# A nanobody against an Alistipes Arm DNA-binding domain-containing protein

Target sequence: MKRTTFSVVFFCKKTKLTKKGTAPIYARITTSGRSTEIYTQCRIEPEHWNQRLERCMLRDPVSTQINGILATYRTNILAAYG

Starting nanobody, numbered sequentially along the chain: QVQLQESGGGLVQAGGSLRLSCAASGRTSSTNVAGWFRQAPGTEREFVAAIIIIFGPTYYADSVKGRFTISIDKAKNTVYLQMNSLKPEDTAVYYCAAAEELYSSSWAKYWGQGTQVTVSS

A model of the two together, with the target as the first chain:
Amino acid sequence: MKRTTFSVVFFCKKTKLTKKGTAPIYARITTSGRSTEIYTQCRIEPEHWNQRLERCMLRDPVSTQINGILATYRTNILAAYG
Amino acid sequence: QVQLQESGGGLVQAGGSLRLSCAASGRTSSTNVAGWFRQAPGTEREFVAAIIIIFGPTYYADSVKGRFTISIDKAKNTVYLQMNSLKPEDTAVYYCAAAEELYSSSWAKYWGQGTQVTVSS
């Protein structure tokens, strides 16, 4: 029985908000209590980020692209862990 | 100061394939996002595909998903668009685009000059 835990969480890092009003989206990867964060190369206004759903809530084309890119990140990270 | 140059466009029959190339030169180390857009006469430029260069995640417009594949050769600083099962509605000028980051409102910072793809029925 494995005792290893694994999670991937996307979050908007509000502590890095810029004057343009956007903050970077990071992926936090946690294994057995150890975490690393990678920058996704995506940014969003924090008021349009839903942390529970881990996605951009706007429906404009770029926000749709961001949500699609994040889904691909999750798939790739899970495949690498597996 | 990043320059993008597309190649590989041309005339192809419906159902055929083409591979577009986008060679990047200049200060490419700060460019982390690449993609393809296209524009048919009388329309707005539309998104086709994007890739996050370092980590490889991709995203495609619904109209090309399953038919087009974006890829990158980092050693050559070249981004590709493999276009299979081409349809007449794919006829457009195809533009390579690059950026430092994906923003919620706009991401493309650098653009190529475009390459014509014409798909005959």
């Amino acid at each position: 029985m494995k005792r290893t835990t694994f999670s991937v969480v996307f979050f908007c890092k509000k502590t890095k908000l810029t004057k343009k009003g956007t903050a970077p989206i990071y992926a936090r990867i946690t294994t057995s209590g150890r975490s690393t964060e990678i920058y996704t190369q995506c940014r969003i206004e924090p008021e349009h980020w839903n942390q529970r759903l881990e996605r951009c809530m706007l429906r404009d084309p770029v926000s749709t692209q961001i949500n699609g890119i994040l889904a691909t990140y999750r798939t790739n990270i899970l495949a690498a862990y597996g | 100061q990043v320059q993008l140059q597309e190649s590989g466009g041309g005339l192809v029959q419906a159902g055929g394939s083409l591979r577009l190339s986008c060679a990047a030169s200049g200060r490419t180390s700060s460019t982390n996002v690449a993609g393809w857009f296209r524009q048919a006469p009388g329309t707005e430029r539309e998104f086709v595909a994007a890739i996050i260069i370092i980590f490889g995640p991709t995203y495609y417009a619904d109209s090309v998903k399953g038919r087009f594949t974006i890829s990158i050769d980092k050693a050559k600083n070249t981004v590709y668009l493999q276009m299979n099962s081409l349809k007449p509605e794919d006829t457009a000028v195809y533009y390579c685009a690059a950026a430092e980051e994906l923003y919620s409102s706009s991401w493309a910072k650098y653009w190529g000059q475009g390459t014509q793809v014409t798909v005959s029925s």

Each effect reported here rests on a computed assessment of a predicted structure, and nothing was measured.

## The CDR3 loop and Ile52 of CDR2

Step 1 made two replacements in the nanobody's CDR3, S105L and S106Y. Ser105 had only grazed the target's Asp60 and Val62, and Ser106 only Val62. The variant was predicted to bind far worse, so the starting design remained the template, the best design so far and the basis for the next step. No reliable pose emerged. The loop may have lacked room for two bulky groups, but their effects could not be separated.

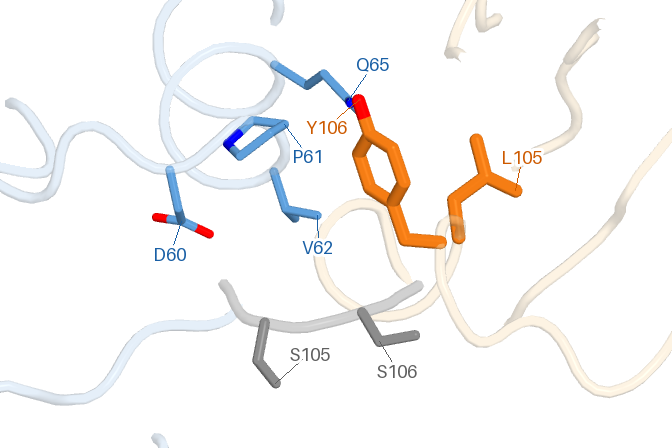
S105L and S106Y laid onto the template's pose near Asp60 and Val62, with old side chains in gray, new ones in orange and target residues in blue. Dashes in these pictures mark polar contacts in a single prediction; a bond that most other predictions lack is treated as absent in the text.

In step 2, I52V shortened a CDR2 side chain that packed against the target's Gln41, Ile69 and Tyr73. Predicted binding was worse, and isoleucine stayed. Valine reached the same three residues, but with one carbon fewer it probably filled the space between them less completely.

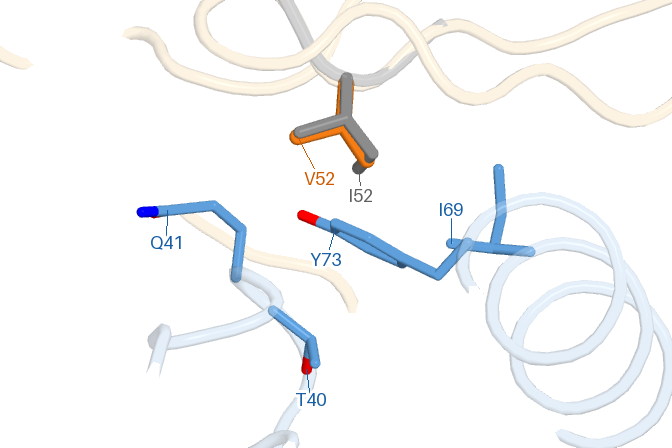
I52V among the target's Gln41, Ile69 and Tyr73.

Step 3 tried S104R in CDR3. Ser104 had made a backbone-to-backbone hydrogen bond with the target's Arg43, packed on Ile44 and hydrogen-bonded to Glu45. This variant was predicted to bind better and became the template. Arginine lost the backbone bond in this model, but it kept the Ile44 contact, reached Leu58 and formed a salt bridge with Glu45. It probably suited the site because its long stem could lie against hydrophobic residues while its positive tip met an acid.

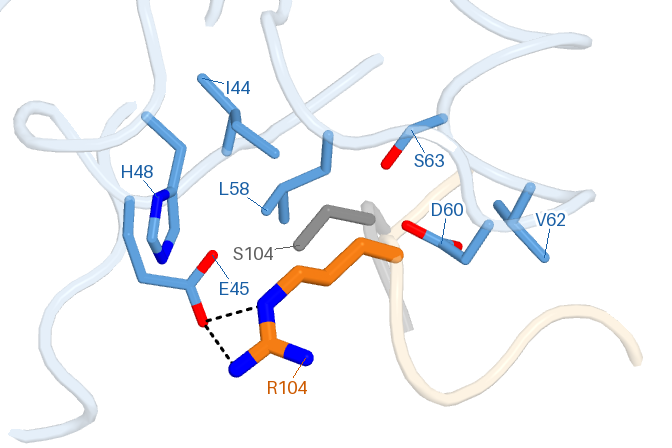
S104R with the target's Ile44, Glu45 and Leu58.

Step 4 introduced L102F. The nanobody's Leu102 formed backbone hydrogen bonds with the target's Gln41 and Arg43, and its side chain rested on Cys42 and Ile66. The prediction was for worse binding, and leucine was retained. Phenylalanine preserved all these contacts and added Ile69, so the contacts alone did not explain the loss. A rigid ring may have fitted less comfortably beside the paired backbones.

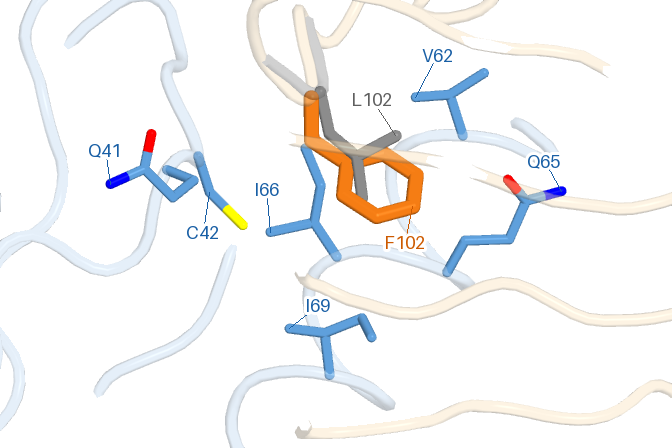
L102F near the target's Gln41, Cys42, Ile66 and Ile69.

## The helix-facing residues and position 104

Step 5 combined Y59K in CDR2 with W107T in CDR3. Both original residues faced the target's helical surface: Tyr59 lay on Gln65, Gly68 and Ile69, while Trp107 packed on Val62 and hydrogen-bonded to Gln65. The pair was predicted to bind far worse and was dropped. The variant could not be placed with confidence. Removing two aromatic rings may have uncovered too much of the helix, though either replacement could have been responsible.

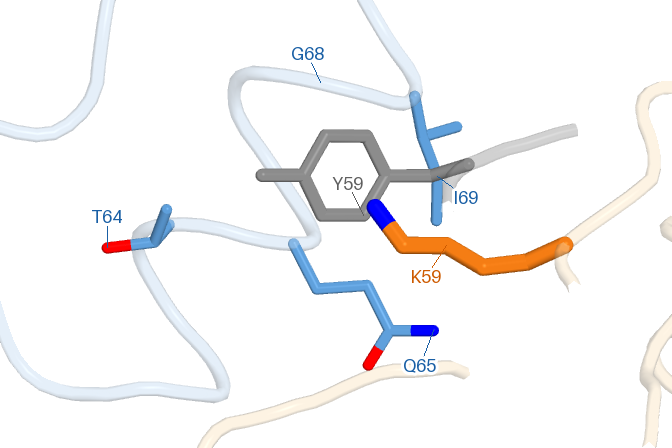
Y59K beside the target's Gln65, Gly68 and Ile69.

In step 6, R104L replaced the arginine that touched the target's Ile44 and Leu58 and paired with Glu45. Predicted binding was far worse, leaving the template unchanged. There was no dependable pose to inspect. Both serine and arginine had offered Glu45 a polar partner, which leucine could not do, so hydrophobic packing alone was probably insufficient here.

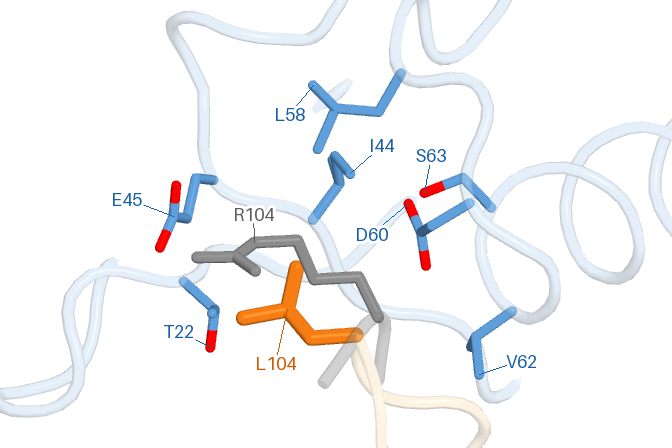
R104L near the target's Ile44, Glu45 and Leu58.

Step 7 turned to CDR2 with P57V, where proline packed on the target's Thr72 and Tyr73. The variant was predicted to bind about as well as the template and was not adopted. Valine touched the same two residues, and the nanobody's Leu102 picked up a contact with the target's Ile69. A compact nonpolar side chain seemed to serve here even without the proline ring.

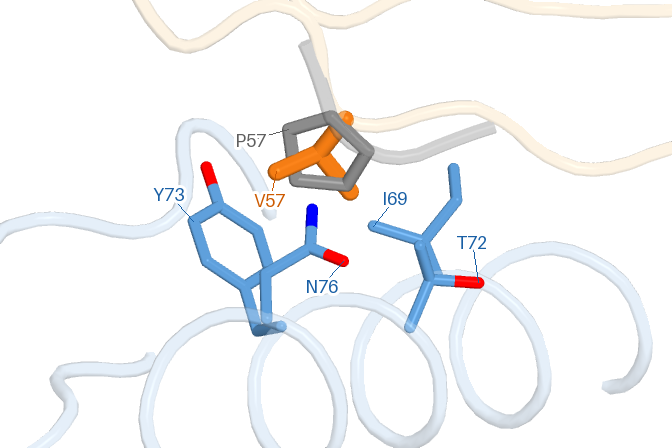
P57V against the target's Thr72 and Tyr73.

Step 8 paired I52L with P57R. Ile52 sat among the target's Gln41, Ile69 and Tyr73, and Pro57 shared Tyr73 while also touching Thr72. Together the replacements were predicted to bind far worse, and neither was kept. The modelling did not settle on a pose. Altered branching at 52 or a long, charged side chain at 57 could each have disturbed the packing around the target's Tyr73.

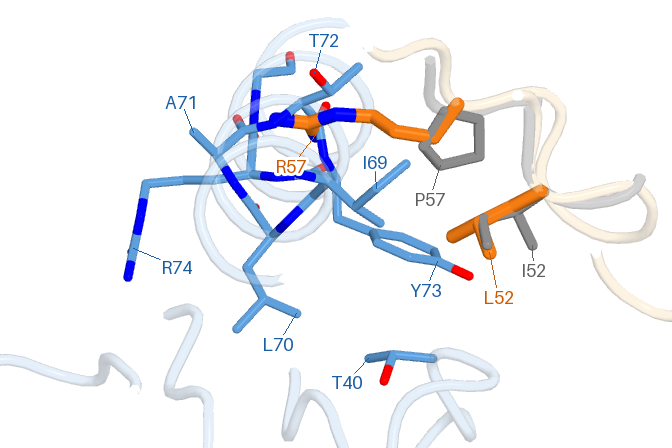
I52L and P57R laid onto the template's pose near the target's Ile69, Thr72 and Tyr73.

Step 9 tested R104T, exchanging the side chain that spanned the target's Ile44, Glu45 and Leu58 for a short one with a hydroxyl group. Worse binding was predicted, so arginine stayed. Threonine hydrogen-bonded to Glu45 but lost the packing and the salt bridge. The drop was smaller than with leucine, consistent with a polar partner for Glu45 being the basic need, and charge and reach adding to it.

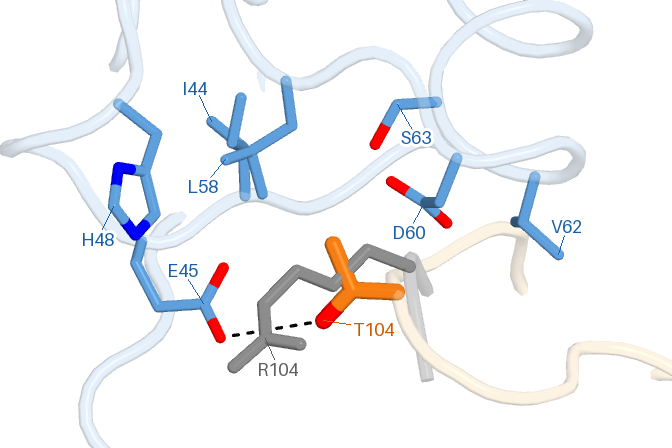
R104T with the target's Ile44, Glu45 and Leu58.

In step 10, P57M and Y59L changed two CDR2 residues along the target's helix, where Pro57 met Thr72 and Tyr73, and Tyr59 met Gln65, Gly68 and Ile69. This combination was predicted to bind far worse and was set aside. Its placement on the target was uncertain. Both new side chains were hydrophobic, which suggested that nonpolar character alone did not secure a fit, but the effect could not be assigned to either one.

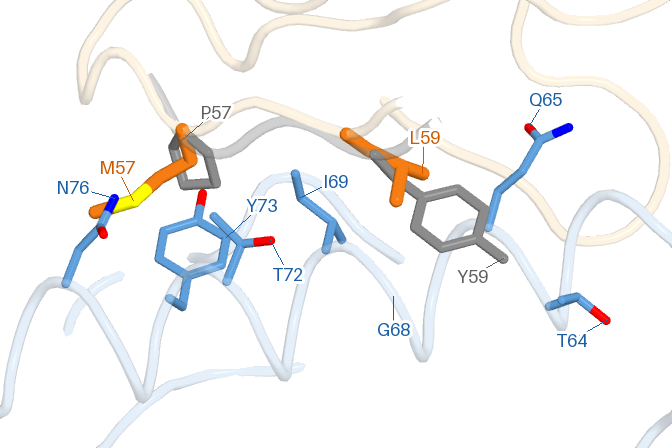
P57M and Y59L along the target's Gln65, Gly68, Ile69, Thr72 and Tyr73.

Step 11 made the single replacement Y59N, removing the ring that covered the target's Gln65, Gly68 and Ile69. Predicted binding was essentially unchanged, and the template kept its tyrosine. Asparagine gave up Gln65 but still packed on Gly68 and Ile69. An aromatic ring therefore seemed dispensable at this position, a caution against blaming its loss alone for steps 5 and 10.

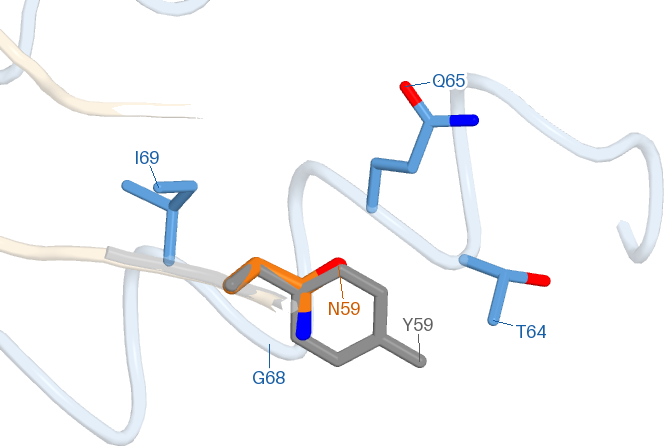
Y59N beside the target's Gln65, Gly68 and Ile69.

## CDR3 beside the target's Arg43

Step 12 placed aspartates on both sides of the nanobody's Leu102, through E101D and Y103D. Glu101 had hydrogen-bonded to the target's Tyr39 and met Arg43 through packing and a salt bridge, while Tyr103 had simply packed on Arg43. The variant was predicted to bind far better, and both replacements entered the template.

Asp101 kept the hydrogen bond to Tyr39 and packed on Tyr39 and Arg43. The salt bridge with Arg43 passed to Asp103, which also hydrogen-bonded to the target's Thr22. Nearby, the nanobody's Arg104 regained the backbone bond with Arg43 and added a salt bridge with the target's Asp60, and Leu102 touched the target's Ile69. Two short acids may have let the whole loop seat more closely around the positive Arg43, although neither was tested alone.

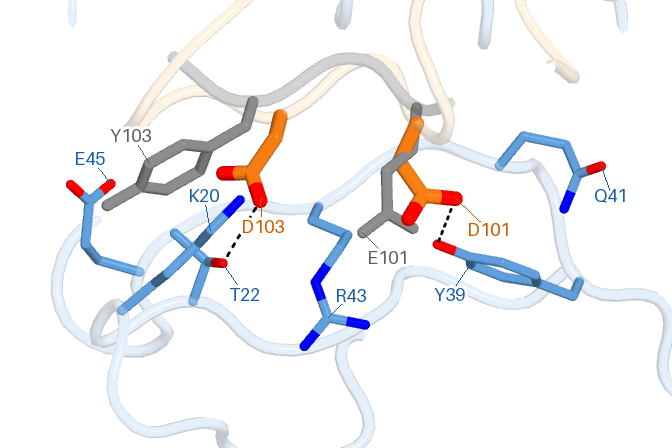
E101D and Y103D with the target's Thr22, Tyr39 and Arg43.

## CDR2 and the neighboring CDR3 contacts

Step 13 combined Y59R with S106A. In the new template, Tyr59 packed on the target's Thr64, Gln65, Gly68 and Ile69, and Ser106 just brushed its Lys20. Binding was predicted to be far worse, and the pair was discarded. Arginine kept the tyrosine's partners except Thr64, while alanine made no consistent contact. Such modest changes did not explain so large a drop. A positive charge may have been unwelcome at 59, or the serine may have helped shape CDR3.

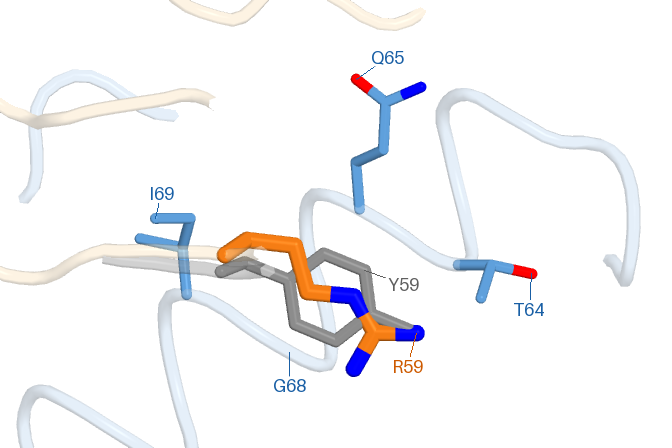
Y59R against the target's Thr64, Gln65, Gly68 and Ile69.

Step 14 tried I52L by itself, at the position cradled by the target's Gln41, Ile69 and Tyr73. The variant was predicted to bind far worse, so isoleucine remained. Leucine touched the same residues, but the nanobody's Pro57 lost a contact with Ile69 that it made in this template. Taken with the valine result, this suggested that the site needed both the size of isoleucine and its branch close to the backbone. I52L might also have been enough to cause the loss in step 8, though that template differed.

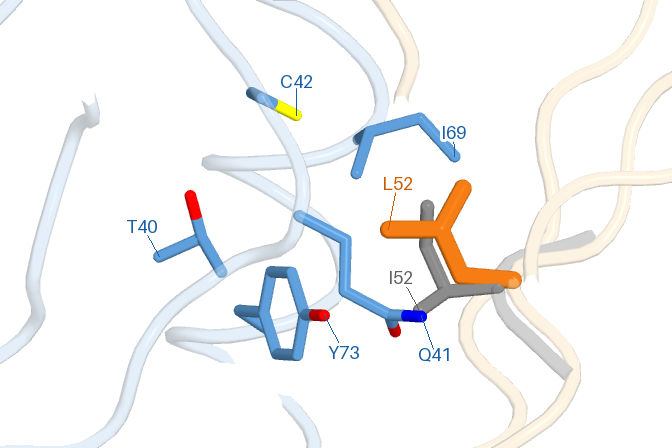
I52L among the target's Gln41, Ile69 and Tyr73.

In step 15, T58W accompanied R104Q. Thr58 in CDR2 made a backbone hydrogen bond to the target's Thr72. Arg104 by now bonded to the backbone of the target's Arg43, formed salt bridges with Glu45 and Asp60, and packed on Ile44, Glu45, Leu58, Val62 and Ile66. Far worse binding was predicted, and the template stood. No trustworthy pose was obtained. Neutral glutamine could not have maintained the salt bridges, but the bulky tryptophan may also have contributed.

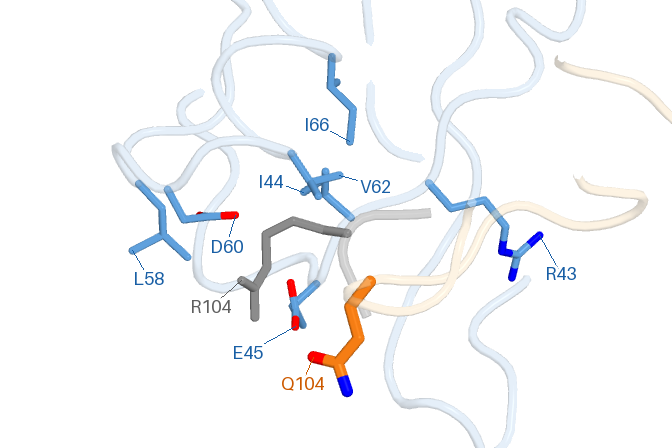
R104Q laid onto the template's pose near the target's Arg43, Ile44, Glu45, Leu58 and Asp60.

## Individual side chains in CDR3 and CDR2

Step 16 repeated R104L on the current template, where the arginine paired with both Glu45 and Asp60 of the target. Once more the variant was predicted to bind far worse and was not carried forward. Its position on the target again remained unresolved. The two aspartates introduced in step 12 apparently could not compensate for a purely nonpolar residue facing this acidic patch.

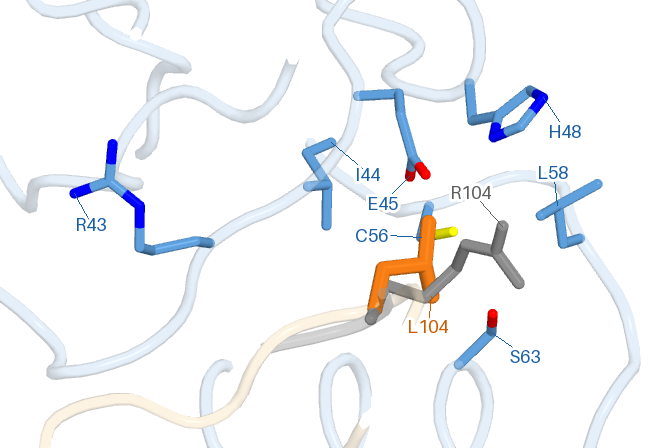
R104L near the target's Arg43, Ile44, Glu45 and Leu58.

Step 17 made the replacement D101H, where aspartate hydrogen-bonded to the target's Tyr39 and packed on Tyr39 and Arg43. Predicted binding was worse, and aspartate was kept. Histidine packed on Gln41 and Arg43 but lost Tyr39. Elsewhere, the nanobody's Arg104 gained packing on the target's Asp60, while Pro57 and Leu102 lost the target's Ile69 and Tyr59 lost its Thr64. An acid probably suited position 101 because it could accept the hydrogen bond from Tyr39 while complementing the charge of Arg43.

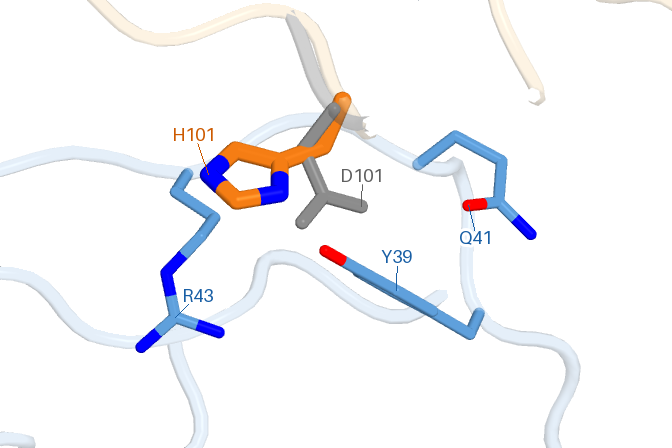
D101H with the target's Tyr39, Gln41 and Arg43.

Step 18 introduced P57F, replacing a proline that rested on the target's Ile69, Thr72 and Tyr73. This variant was predicted to bind worse, so proline stayed. Phenylalanine retained Thr72 and Tyr73 but traded Ile69 for Asn76, and the nanobody's Leu102 gained a contact with the target's Gln65. Since valine had been tolerated, the larger ring was probably too bulky to sit as snugly against the helix.

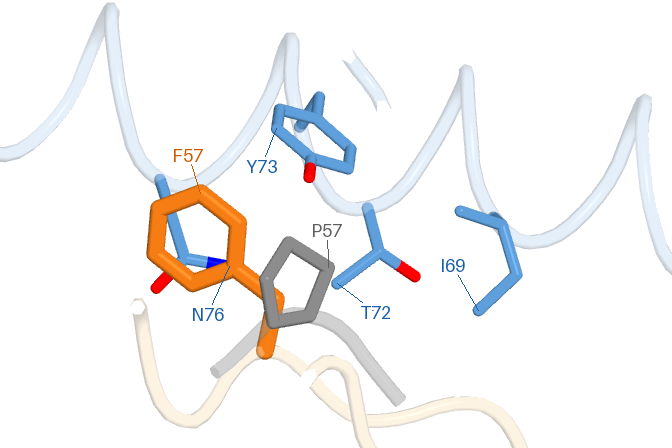
P57F along the target's Ile69, Thr72, Tyr73 and Asn76.

In step 19, S105R lengthened a CDR3 residue that made only glancing contact with the target's Lys20 and Thr22. The variant was predicted to bind better and became the template. Arginine hydrogen-bonded to the backbone of Lys20 and packed on Thr22 and Glu45. Its length and hydrogen-bond donors probably let it use a polar surface that serine could hardly reach.

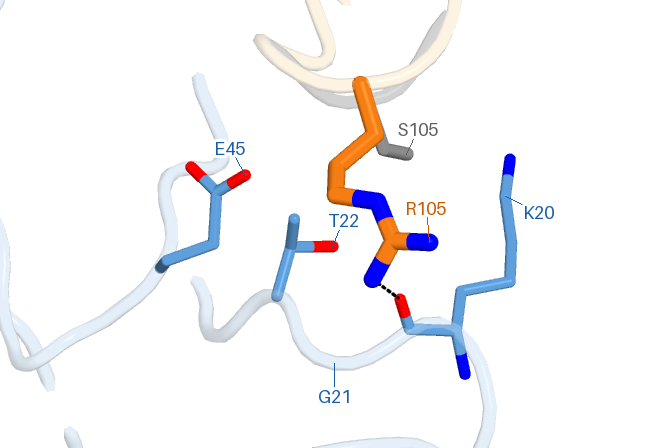
S105R with the target's Lys20, Thr22 and Glu45.

## The complete interface

The best design overall came from step 19 and carried E101D, Y103D, S104R and S105R, all in CDR3. It was predicted to bind far better than the starting nanobody, with a confidently modelled interface.

Final sequence: QVQLQESGGGLVQAGGSLRLSCAASGRTSSTNVAGWFRQAPGTEREFVAAIIIIFGPTYYADSVKGRFTISIDKAKNTVYLQMNSLKPEDTAVYYCAAAEDLDRRSWAKYWGQGTQVTVSS

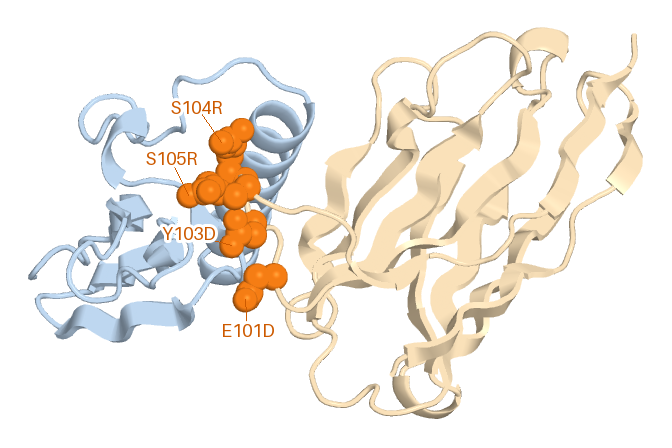
The final complex, with the target in pale blue, the nanobody in pale orange and the side chains that differ from the start as orange spheres.

The predictions favored a CDR3 that paired its backbone with the target's Gln41 and Arg43 and matched the surrounding charges. That meant short acids at 101 and 103, facing the target's Tyr39, Arg43, Thr22 and Lys20, with leucine at 102 packing on its Cys42, Ile66 and Ile69. Arginine was preferred at 104, where it reached the target's Glu45 and Asp60, and at 105, where it reached the backbone of Lys20.

On the target's helical surface, the predictions favored close fit over added bulk: isoleucine at 52, a compact residue such as proline or valine at 57, and tyrosine or asparagine at 59. The nanobody's Asn32, Phe47, Phe55, Thr58, Ser106 and Trp107 also contacted the target, but none was varied alone, so their requirements remained open.

The predictions argued against leucine or threonine in place of Arg104, valine or leucine at 52, histidine at 101, and phenylalanine at 57 or 102. Several of these kept or even added contacts, so shape and chemical match appeared to matter more than how many target residues a side chain touched.